# Redesigning an antibody interface with a DUF218 protein

The starting design was an antibody Fv modelled against a largely helical face of a DUF218 domain-containing protein from the bacterial candidate phyla.

Target sequence: MIAILCAHVKKDETGRWVSTGWEDSDFDHGMPGGKMRNIAVSHLAKKDPNEAVFVPGGRGHDIVGDTSDRPDLSDIVKSELVELGVPAGKIITEHRSNTTFEQLQVLSDYLQKNKKHDATIVTSDFHRERVRAMIDYFPQLESLRREAIKLLAAENILVESDRNRWEPLIAAFYANPKMTEIISREKKSIPQIQSGEYKI

Starting design: VH: EVQLQQSGPELVKPGASVKISCKASGYTFTNYDMNWMKQSPEKSLEWIGEINMGTGKTTDNQKFKAKATLTVDKSSSTAYMQLKSLTSEDSAVYYCARGILYYWGQGTSVTVSS VL: DIVLTQSPASLAVSLGQRATISCRASESLELEKFNLLQWYQQKPGQPPKVLIYAAKFLKSGVPARFSGSGSGTDFSLNIHPVEEDDIAMYFCQQSYKFPLTFGGGTKLEIK

Predicted complex (target, then binder):
């Protein structure tokens, strides 16, 4: 099974809700880089056409602007994956999770209920350390500690697919001075998770 | 096709104010911050600040906080920088640049002379 | 503020030879596996043009004779072979933290 950890979303210039990307404005909408995760997952799904794609996400956390018309995060990401060529019948959505922890928890619950023992979890490279910490330290996520559960960076998948296109873009994304604050916030969360003081 | 078109040269007297424009085209202007730089003949480039083109929020270099005010008009896709209380030390070429400074405007020469 | 010190201030190189421009940062520019330093070329009467971002990644369309290297606090721009079109000022710039800062510049001339 392929699972995506969904980032934040924004309303684009046409009024459509879309995943965050790598532009400056995407840093204003919580976690940037959702589009990289979607594209990376589409590459994995094409390599393994029999694998289902698990897409969690409900209303999510705070979003800049008017959110009264926002679909669930999983519906936005599903639409984007279909546009990238992932068959709709391969995509499994979940509509209640609002945080990274809850996305991991619903994935864990889905794997247990369906007697699945392996999954490839895709997220942004900057997000992996916090996700790993949650999996390692939260008792509710113990089932995700299995060796058959992989945690991959979208950036690495993209570079492997087309280095000339993606490596410069990823370098520019991480060179953005707003990224320093995001990574600082991610790093500060690790001790909180390890001590049990982290708010999910 | 990204273009940043700046307003023309300014010749002004000491103590005056000037407002330089930077009109964006060829992209969705609210997706990128606009940066402003000063380049005087005897100094390297200096970053003045940036403005979020969608929200109008600024991040300012403290050195220029009393000198420069950054604003945006979203309806015209135009960023502005106002320089006040001009002195001869403000004589420079001023640039706008998009995002991580990939695309630059052509520059606006400001000359302060008595 | 992060201070960037370029050397030399002026460099004269024969056509076909190698030019090396150094940039030293007052603190590390390393963020994860990237070094948040850019290199710019500026010809007279023109705005700066980015050549290299994140220390070593060429912008699309920049000739391969330009290369960047370094990490942490010490960085270099290399031009080999030097061509007549390379007569310009060169600046380093950091994006590690605000305020963004530039090096003092290096003037490249042909002998």
């Amino acid at each position: 099974m392929i699972a995506i950890l969904c980032a934040h979303v924004k309303k684009d210039e046409t009024g459509r809700w879309v995943s965050t990307g790598w532009e400056d404005s995407d840093f204003d909408h919580g976690m940037p880089g959702g589009k990289m995760r979607n594209i990376a997952v589409s590459h994995l799904a094409k390599k393994d056409p029999n694998e289902a794609v698990f897409v969690p996400g409900g209303r999510g956390h705070d979003i800049v602007g008017d959110t009264s018309d926002r679909p669930d995060l999983s519906d936005i990401v599903k639409s984007e994956l279909v546009e990238l060529g992932v068959p709709a019948g391969k995509i499994i959505t979940e509509h209640r999770s609002n945080t990274t922890f809850e996305q991991l928890q619903v994935l864990s619950d889905y794997l247990q209920k369906n007697k699945k023992h392996d999954a490839t979890i895709v997220t942004s490279d900057f997000h992996r350390e916090r996700v790993r910490a949650m999996i390692d330290y939260f008792p509710q996520l113990e089932s995700l500690r299995r060796e058959a559960i992989k945690l991959l960076a979208a950036e690495n998948i993209l570079v492997e697919s087309d280095r000339n296109r993606w490596e410069p873009l990823i370098a520019a994304f991480y060179a953005n001075p707003k990224m320093t604050e995001i990574i600082s916030r991610e790093k500060k969360s690790i001790p909180q998770i390890q001590s049990g003081e982290y708010k999910i | 096709e990204v273009q940043l078109q700046q307003s023309g040269p300014e010749l002004v007297k000491p103590g005056a104010s000037v407002k330089i424009s930077c009109k964006a085209s060829g992209y969705t202007f609210t997706n990128y911050d606009m940066n402003w730089m000063k380049q005087s003949p005897e100094k390297s480039l200096e970053w003045i600040g940036e403005i979020n083109m969608g929200t109008g929020k600024t991040t300012d270099n403290q050195k220029f906080k009393a000198k420069a005010t950054l604003t945006v008009d979203k309806s015209s896709s135009t960023a502005y920088m106002q320089l006040k209380s001009l002195t001869s030390e403000d004589s420079a070429v001023y640039y706008c640049a998009r995002g991580i400074l990939y695309y630059w405007g052509q520059g606006t020469s400001v000359t302060v002379s008595s | 503020d992060i201070v960037l010190t370029q050397s030399p201030a002026s460099l004269a190189v024969s056509l076909g030879q190698r030019a090396t421009i150094s940039c030293r940062a007052s603190e590390s520019l390393e963020l994860e596996k990237f070094n948040l330093l850019q290199w710019y070329q500026q010809k007279p009467g023109q705005p700066p043009k980015v050549l290299i971002y994140a220390a070593k990644f060429l912008k699309s369309g920049v000739p391969a004779r330009f290369s960047g290297s370094g990490s942490g606090t010490d960085f270099s721009l290399n031009i080999h072979p030097v061509e007549e079109d390379d007569i310009a000022m060169y600046f380093c710039q950091q994006s590690y933290k605000f305020p963004l800062t530039f090096g003092g510049g290096t003037k490249l001339e042909i002998k």

Numbering runs sequentially along each chain, without an antibody scheme. Antibody residues are marked VH or VL, and unmarked residues belong to the target.

VH CDR-H1 and CDR-H2 hydrogen-bonded to an acidic stretch from Glu23 to Asp28, with a salt bridge to nearby Lys178. CDR-H3 and VL covered the surface from Glu167 to Ile183, while CDR-L1 also reached Asp125 and Lys187.

All structures and binding changes described here were predicted by computation, and none was measured. Each mutant was built from, and compared with, the best design up to that point, called the parent sequence.

## The CDR3 loops near Pro177 and Asp24

The first replacement, VL F98L, changed a CDR-L3 phenylalanine that rested against Pro177. Computed binding went down sharply, and the mutant could not be placed reliably on the target, so its contacts were unknown. Aromatic rings stack well on proline, an interaction that leucine probably could not reproduce.

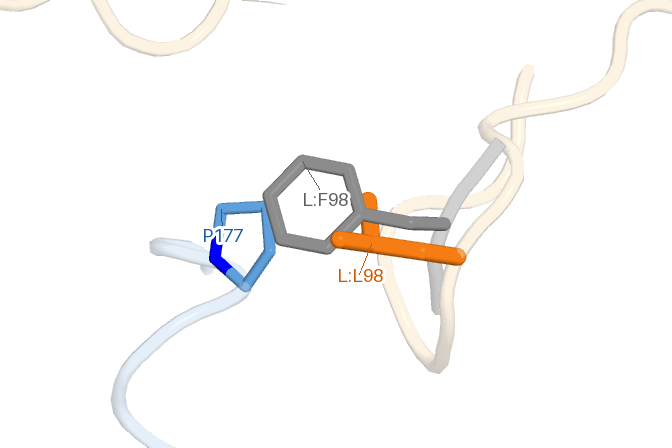
VL F98L beside target Pro177, with the old side chain in gray, the new one in orange and the target in blue. Here and below, any dashes link polar atoms that lie close in one sampled model; the text counts only contacts that most of the models share.

VL L100W replaced a leucine in the same loop that also touched Pro177. The modelled interaction became much weaker, again without a dependable structure. An aromatic ring was thus no general answer to this proline, and tryptophan may have been too bulky here.

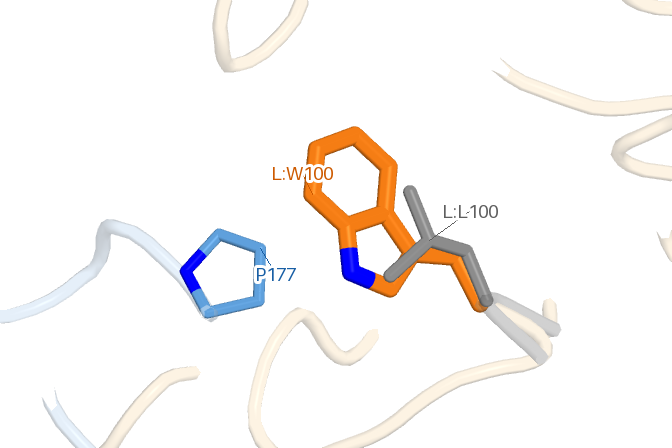
VL L100W beside target Pro177.

VH G99N added a side chain to a CDR-H3 glycine that only grazed Asp24. The mutant was predicted to bind far more weakly. No trustworthy arrangement emerged to show why, although the loop may need glycine's small size or backbone freedom. The starting design remained the parent sequence.

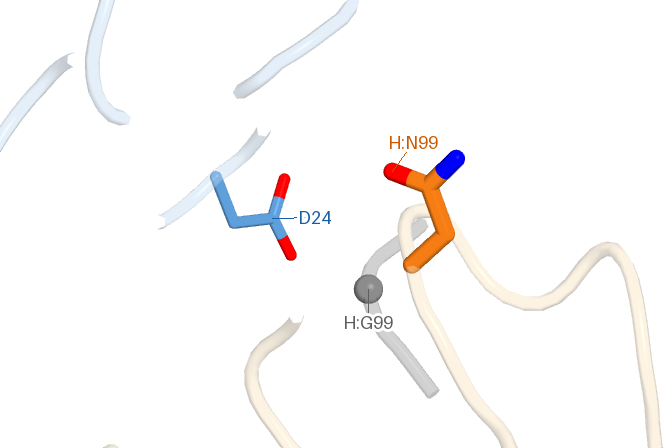
VH G99N near target Asp24.

## VL along Pro168 to Ala175

VL L36P put proline in place of a CDR-L1 leucine lying against Ala175. Computed binding went up, and this mutant became the parent sequence. Proline kept the Ala175 contact, and VL Tyr96 settled against Thr180, while VH Thr28 lost its packing with Glu13 and VL Tyr53 with Ala172. Proline restricts the backbone, so it may have held the loop in a suitable shape.

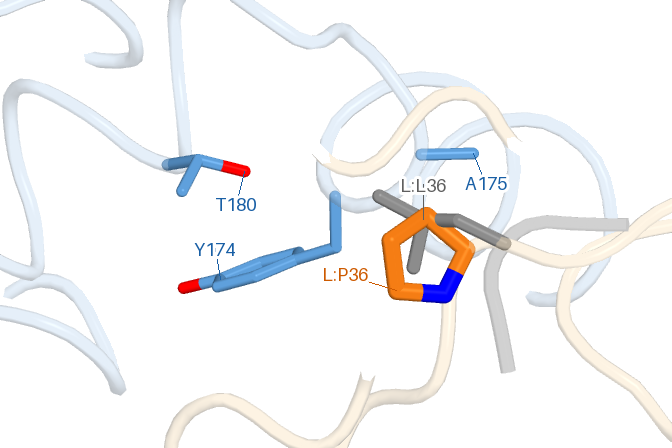
VL L36P with target Tyr174, Ala175 and Thr180.

VL Y53N replaced a framework tyrosine that covered Pro168 and Ala171. Predicted binding was essentially unchanged, and the replacement was not kept. Asparagine only brushed Ala171 and Ala175, and VH Ile100 lost contact with Ala175, suggesting that the tyrosine's packing contributed little overall.

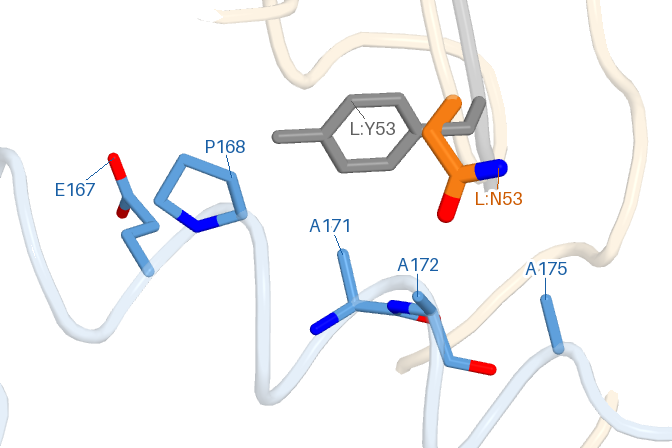
VL Y53N with target Pro168, Ala171, Ala172 and Ala175.

## CDR-H1 between Asp24 and Lys178

VH D33L removed an aspartate with mixed surroundings. It formed a salt bridge with Lys178, but also lay against the like-charged Asp24, to which its backbone was hydrogen-bonded. The replacement was predicted to weaken binding greatly. Leucine still touched Asp24 but made neither polar bond, and VH Asn31 lost hydrogen bonds to Glu23 and Asp24. These losses apparently outweighed any relief from repulsion.

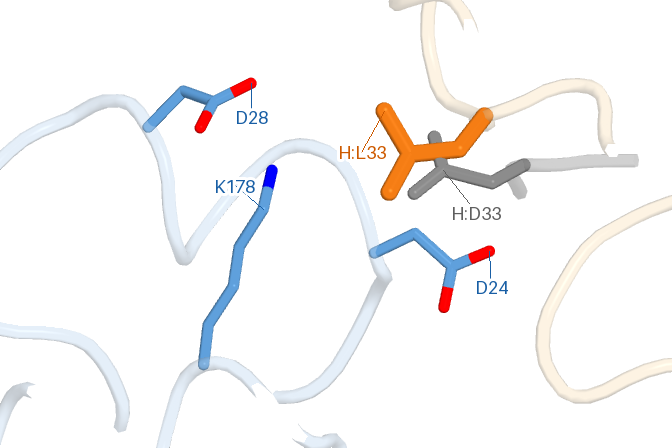
VH D33L with target Asp24, Asp28 and Lys178.

VH D33R reversed the charge of the same partner of Lys178. Computed binding went down steeply, so the parent sequence kept its aspartate. Arginine retained the backbone hydrogen bond to Asp24 and formed a salt bridge with Asp28, but it brought positive charge against Lys178. The bridge between VL Lys33 and Asp125 also disappeared. Complementing the acidic stretch seemingly could not compensate for opposing the lysine beside it.

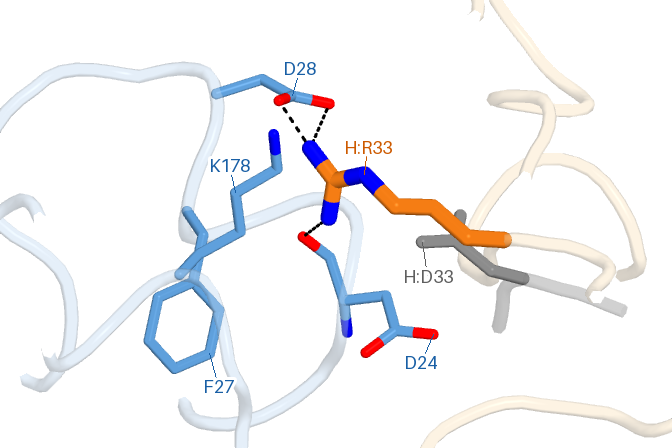
VH D33R with target Asp24, Phe27, Asp28 and Lys178.

## Around Tyr174 to Thr180

VL F34H exchanged the CDR-L1 phenylalanine against Tyr174 for histidine. The mutant was predicted to bind more tightly and became the parent sequence, now carrying VL L36P and F34H. Histidine preserved the Tyr174 contact, and the only addition elsewhere was VH Asp33 approaching the like-charged Asp28. The contacts did not explain the gain, though a smaller, more polar ring may have suited the site.

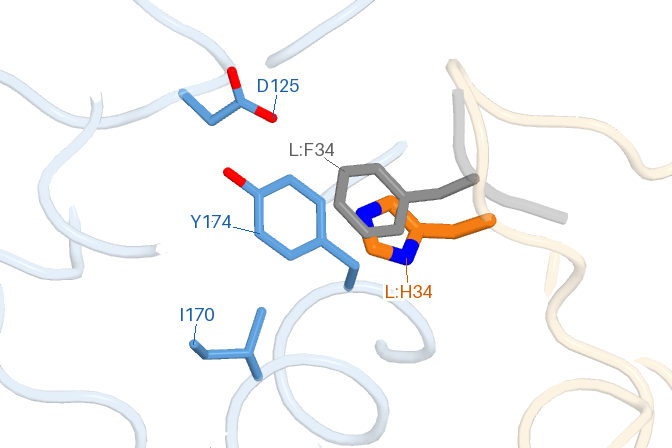
VL F34H with target Asp125, Ile170 and Tyr174.

VH I100F enlarged a CDR-H3 isoleucine that met Ala175 and Asn176. The modelled interaction got weaker, and isoleucine was retained. Phenylalanine touched Asn176 and Pro177 but left Ala175, so the flat ring probably fitted less well than the compact, branched side chain.

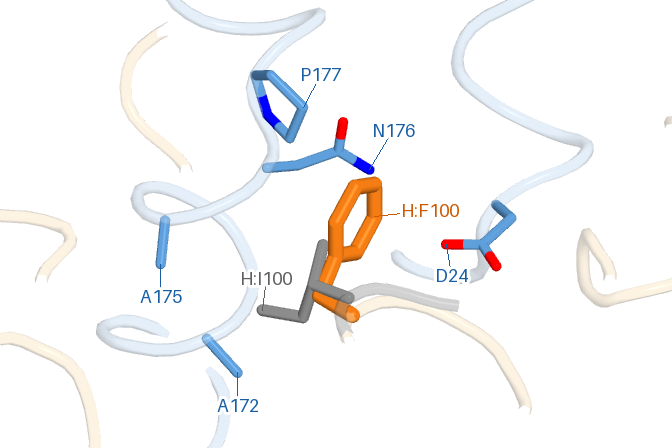
VH I100F with target Ala175, Asn176 and Pro177.

VH D33L was then made in the updated parent sequence, where the aspartate bridged to Lys178 and lay near both Asp24 and Asp28. Computed binding went down, and the mutant was set aside. Leucine again touched Asp24 without the salt bridge or backbone hydrogen bond. A new bridge from VH Lys57 to Asp28 appeared insufficient to repay those losses.

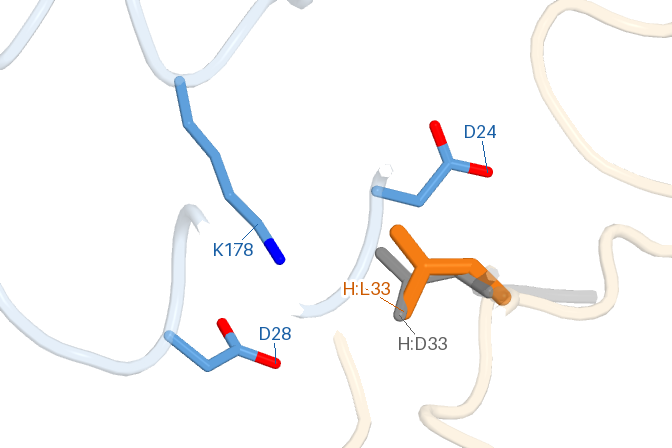
VH D33L beside target Asp24, Asp28 and Lys178.

VL Y96H altered a CDR-L3 tyrosine that leaned on Thr180 and hydrogen-bonded to it through the backbone. Predicted binding held steady, and the parent sequence was unchanged. Histidine lost the packing but kept the hydrogen bond, which suggested that the backbone mattered more than the choice of ring.

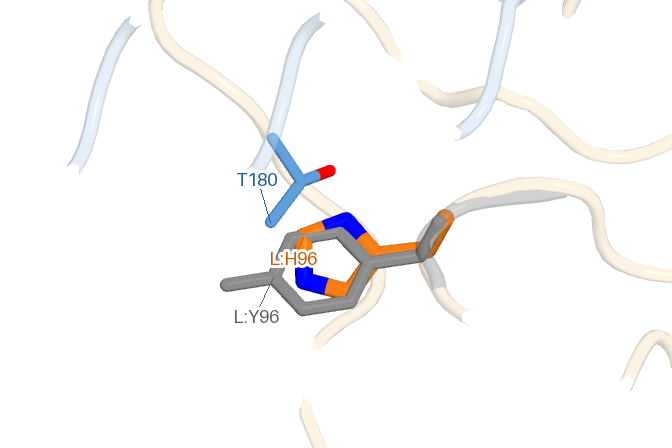
VL Y96H beside target Thr180.

## CDR-L1 facing Tyr174 and Ile183

VL H34G removed the histidine ring that lay against Tyr174. The modelled interaction became far weaker, and histidine stayed. Glycine made no persistent target contact, VL Leu31 lost Met179, and VL Glu32 lost Ile183 and Lys187. A ring here, whether phenylalanine or histidine, probably helped position the neighboring residues as well as covering Tyr174.

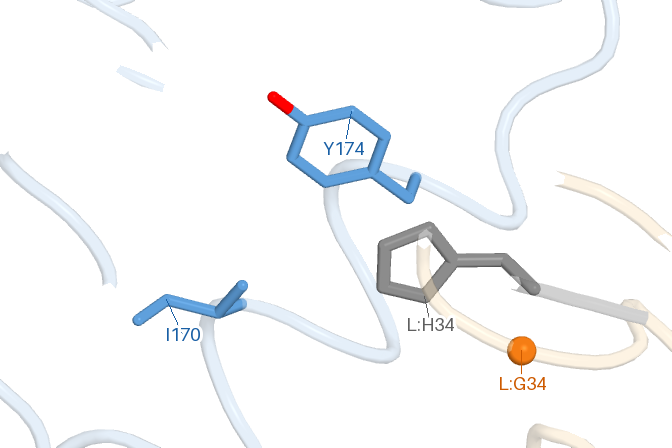
VL H34G with target Ile170 and Tyr174.

VL L31V shortened a leucine that spanned Met179, Thr180 and Ile183. Computed binding stayed about the same, and valine was not carried forward. It reached only Ile183, while VL Glu32 moved against Tyr174 and near the like-charged Asp125. Leucine's extra reach was either dispensable or offset by this adjustment.

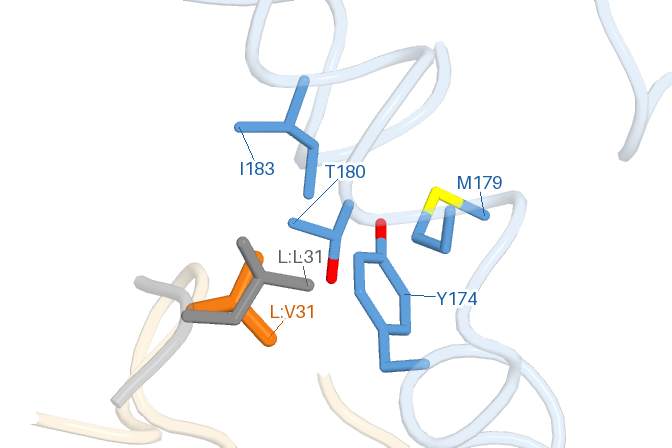
VL L31V with target Tyr174, Met179, Thr180 and Ile183.

VL E32M replaced a glutamate that touched Ile183 and formed a salt bridge with Lys187, but also sat near Glu129. The replacement was predicted to strengthen binding and joined the parent sequence. Methionine gave up the bridge and nestled against Asp125, Phe126 and Ile183. A flexible, uncharged side chain probably gained by packing more broadly while avoiding repulsion from the target's acids.

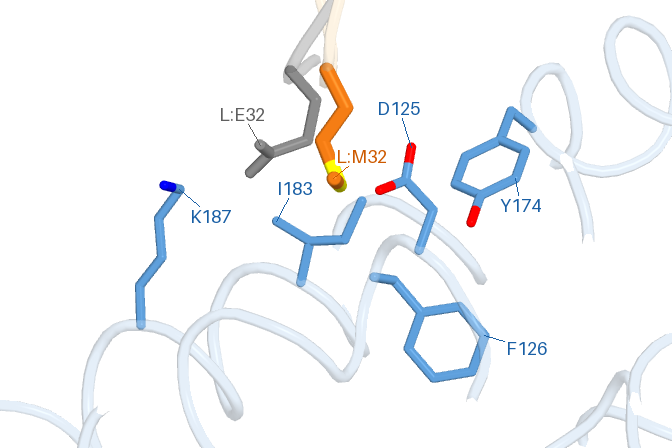
VL E32M with target Asp125, Phe126, Ile183 and Lys187.

## CDR-H1 along Glu23 to Ser25

VH D33G stripped away the side chain that paired with Lys178 and crowded Asp24 and Asp28. The modelled interaction was about as strong as before, and the parent sequence kept aspartate. Glycine preserved the backbone hydrogen bond to Asp24, and VH Glu50 took over the salt bridge to Lys178, although VH Tyr32 lost its hold on Glu23. Neither leucine nor arginine had recruited this substitute. Lys178 therefore seemed to need an acidic partner, which another position could supply, though these mutants came from different parent sequences.

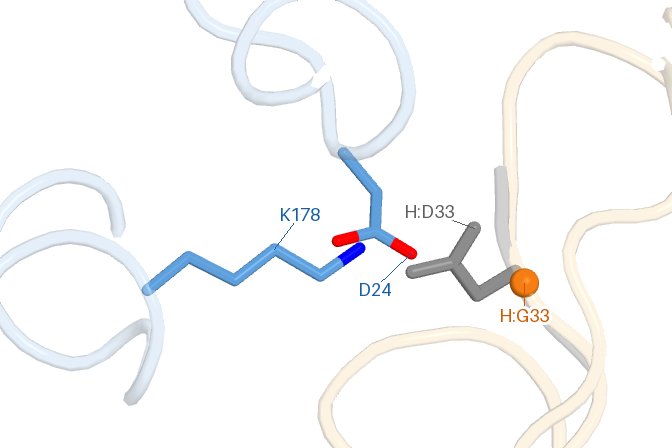
VH D33G with target Asp24 and Lys178.

VH N31T changed an asparagine that touched and hydrogen-bonded to Glu23 while its backbone paired with those of Asp24 and Ser25. Computed binding hardly moved, and the replacement was not adopted. Threonine lost the hydrogen bond to Glu23 but kept the packing and backbone pairing. Lys178 also gained contacts with VH Glu50 and VL Phe98, which may have balanced the loss.

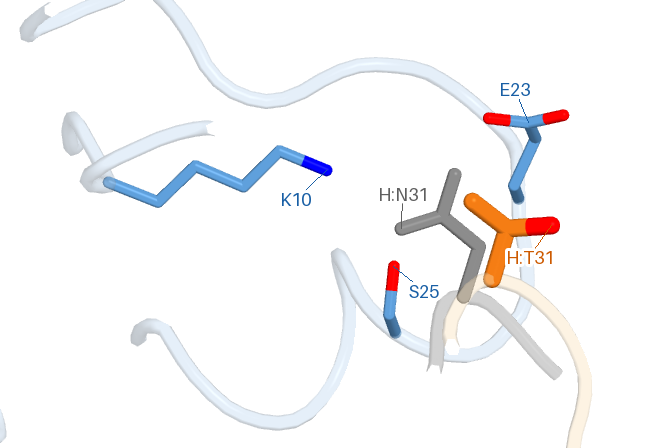
VH N31T with target Lys10, Glu23 and Ser25.

## CDR-L2 over Ala171

VL A54V enlarged an alanine resting on Ala171. The mutant was predicted to bind about as tightly as the parent sequence, which was retained. Valine kept that contact, VL Met32 reached Tyr174 and VL His34 reached Ala171, but VH Ile100 left Ala175. The added bulk seemed to redistribute packing without a net benefit.

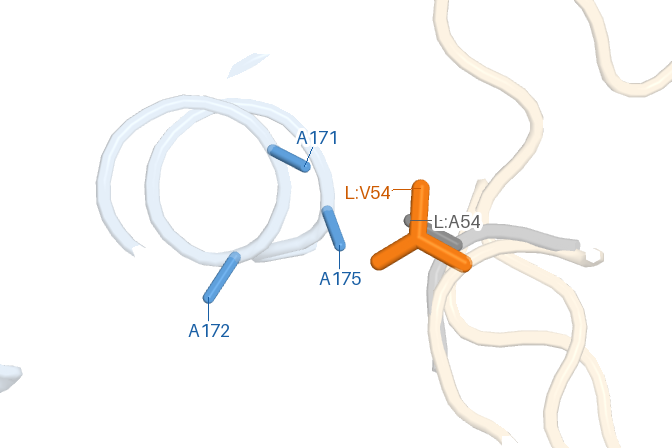
VL A54V with target Ala171, Ala172 and Ala175.

## The interface as a whole

The best design carried VL E32M, F34H and L36P, all in CDR-L1. It was predicted to bind far more tightly than the starting design, and its interface was modelled with confidence.

Final design: VH: EVQLQQSGPELVKPGASVKISCKASGYTFTNYDMNWMKQSPEKSLEWIGEINMGTGKTTDNQKFKAKATLTVDKSSSTAYMQLKSLTSEDSAVYYCARGILYYWGQGTSVTVSS VL: DIVLTQSPASLAVSLGQRATISCRASESLELMKHNPLQWYQQKPGQPPKVLIYAAKFLKSGVPARFSGSGSGTDFSLNIHPVEEDDIAMYFCQQSYKFPLTFGGGTKLEIK

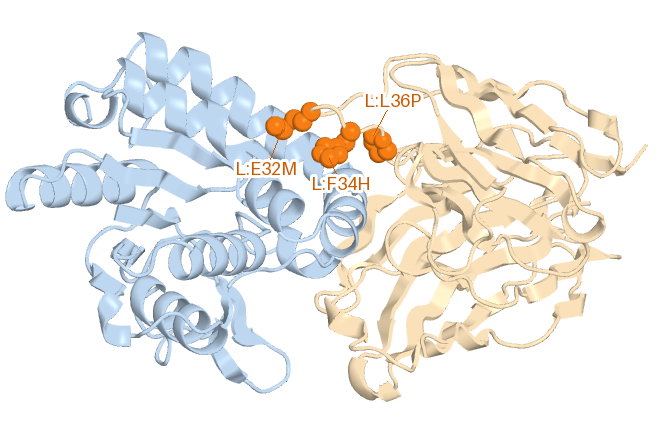
The final complex, with the target in pale blue, the antibody in pale orange and the side chains of VL E32M, F34H and L36P as orange spheres.

On the VL side, the predictions favored a flexible, nonpolar methionine at VL 32 against Phe126 and Ile183, a ring at VL 34 against Tyr174, preferably histidine, and proline at VL 36 over Ala175. Around Asn176 and Pro177, they favored the original VL Phe98, VL Leu100 and VH Ile100, with glycine at neighboring VH 99. At the acidic stretch, they favored keeping the CDR-H1 backbone hydrogen bonds and giving Lys178 an acidic partner, either VH Asp33 or, with glycine there, VH Glu50.

The replacements tried at VH 31 and VL 31, 53, 54 and 96 made little computed difference. The predictions argued against leucine or arginine at VH 33, asparagine at VH 99, large aromatics at position 100 of either chain, and loss of the ring at VL 34 or VL 98.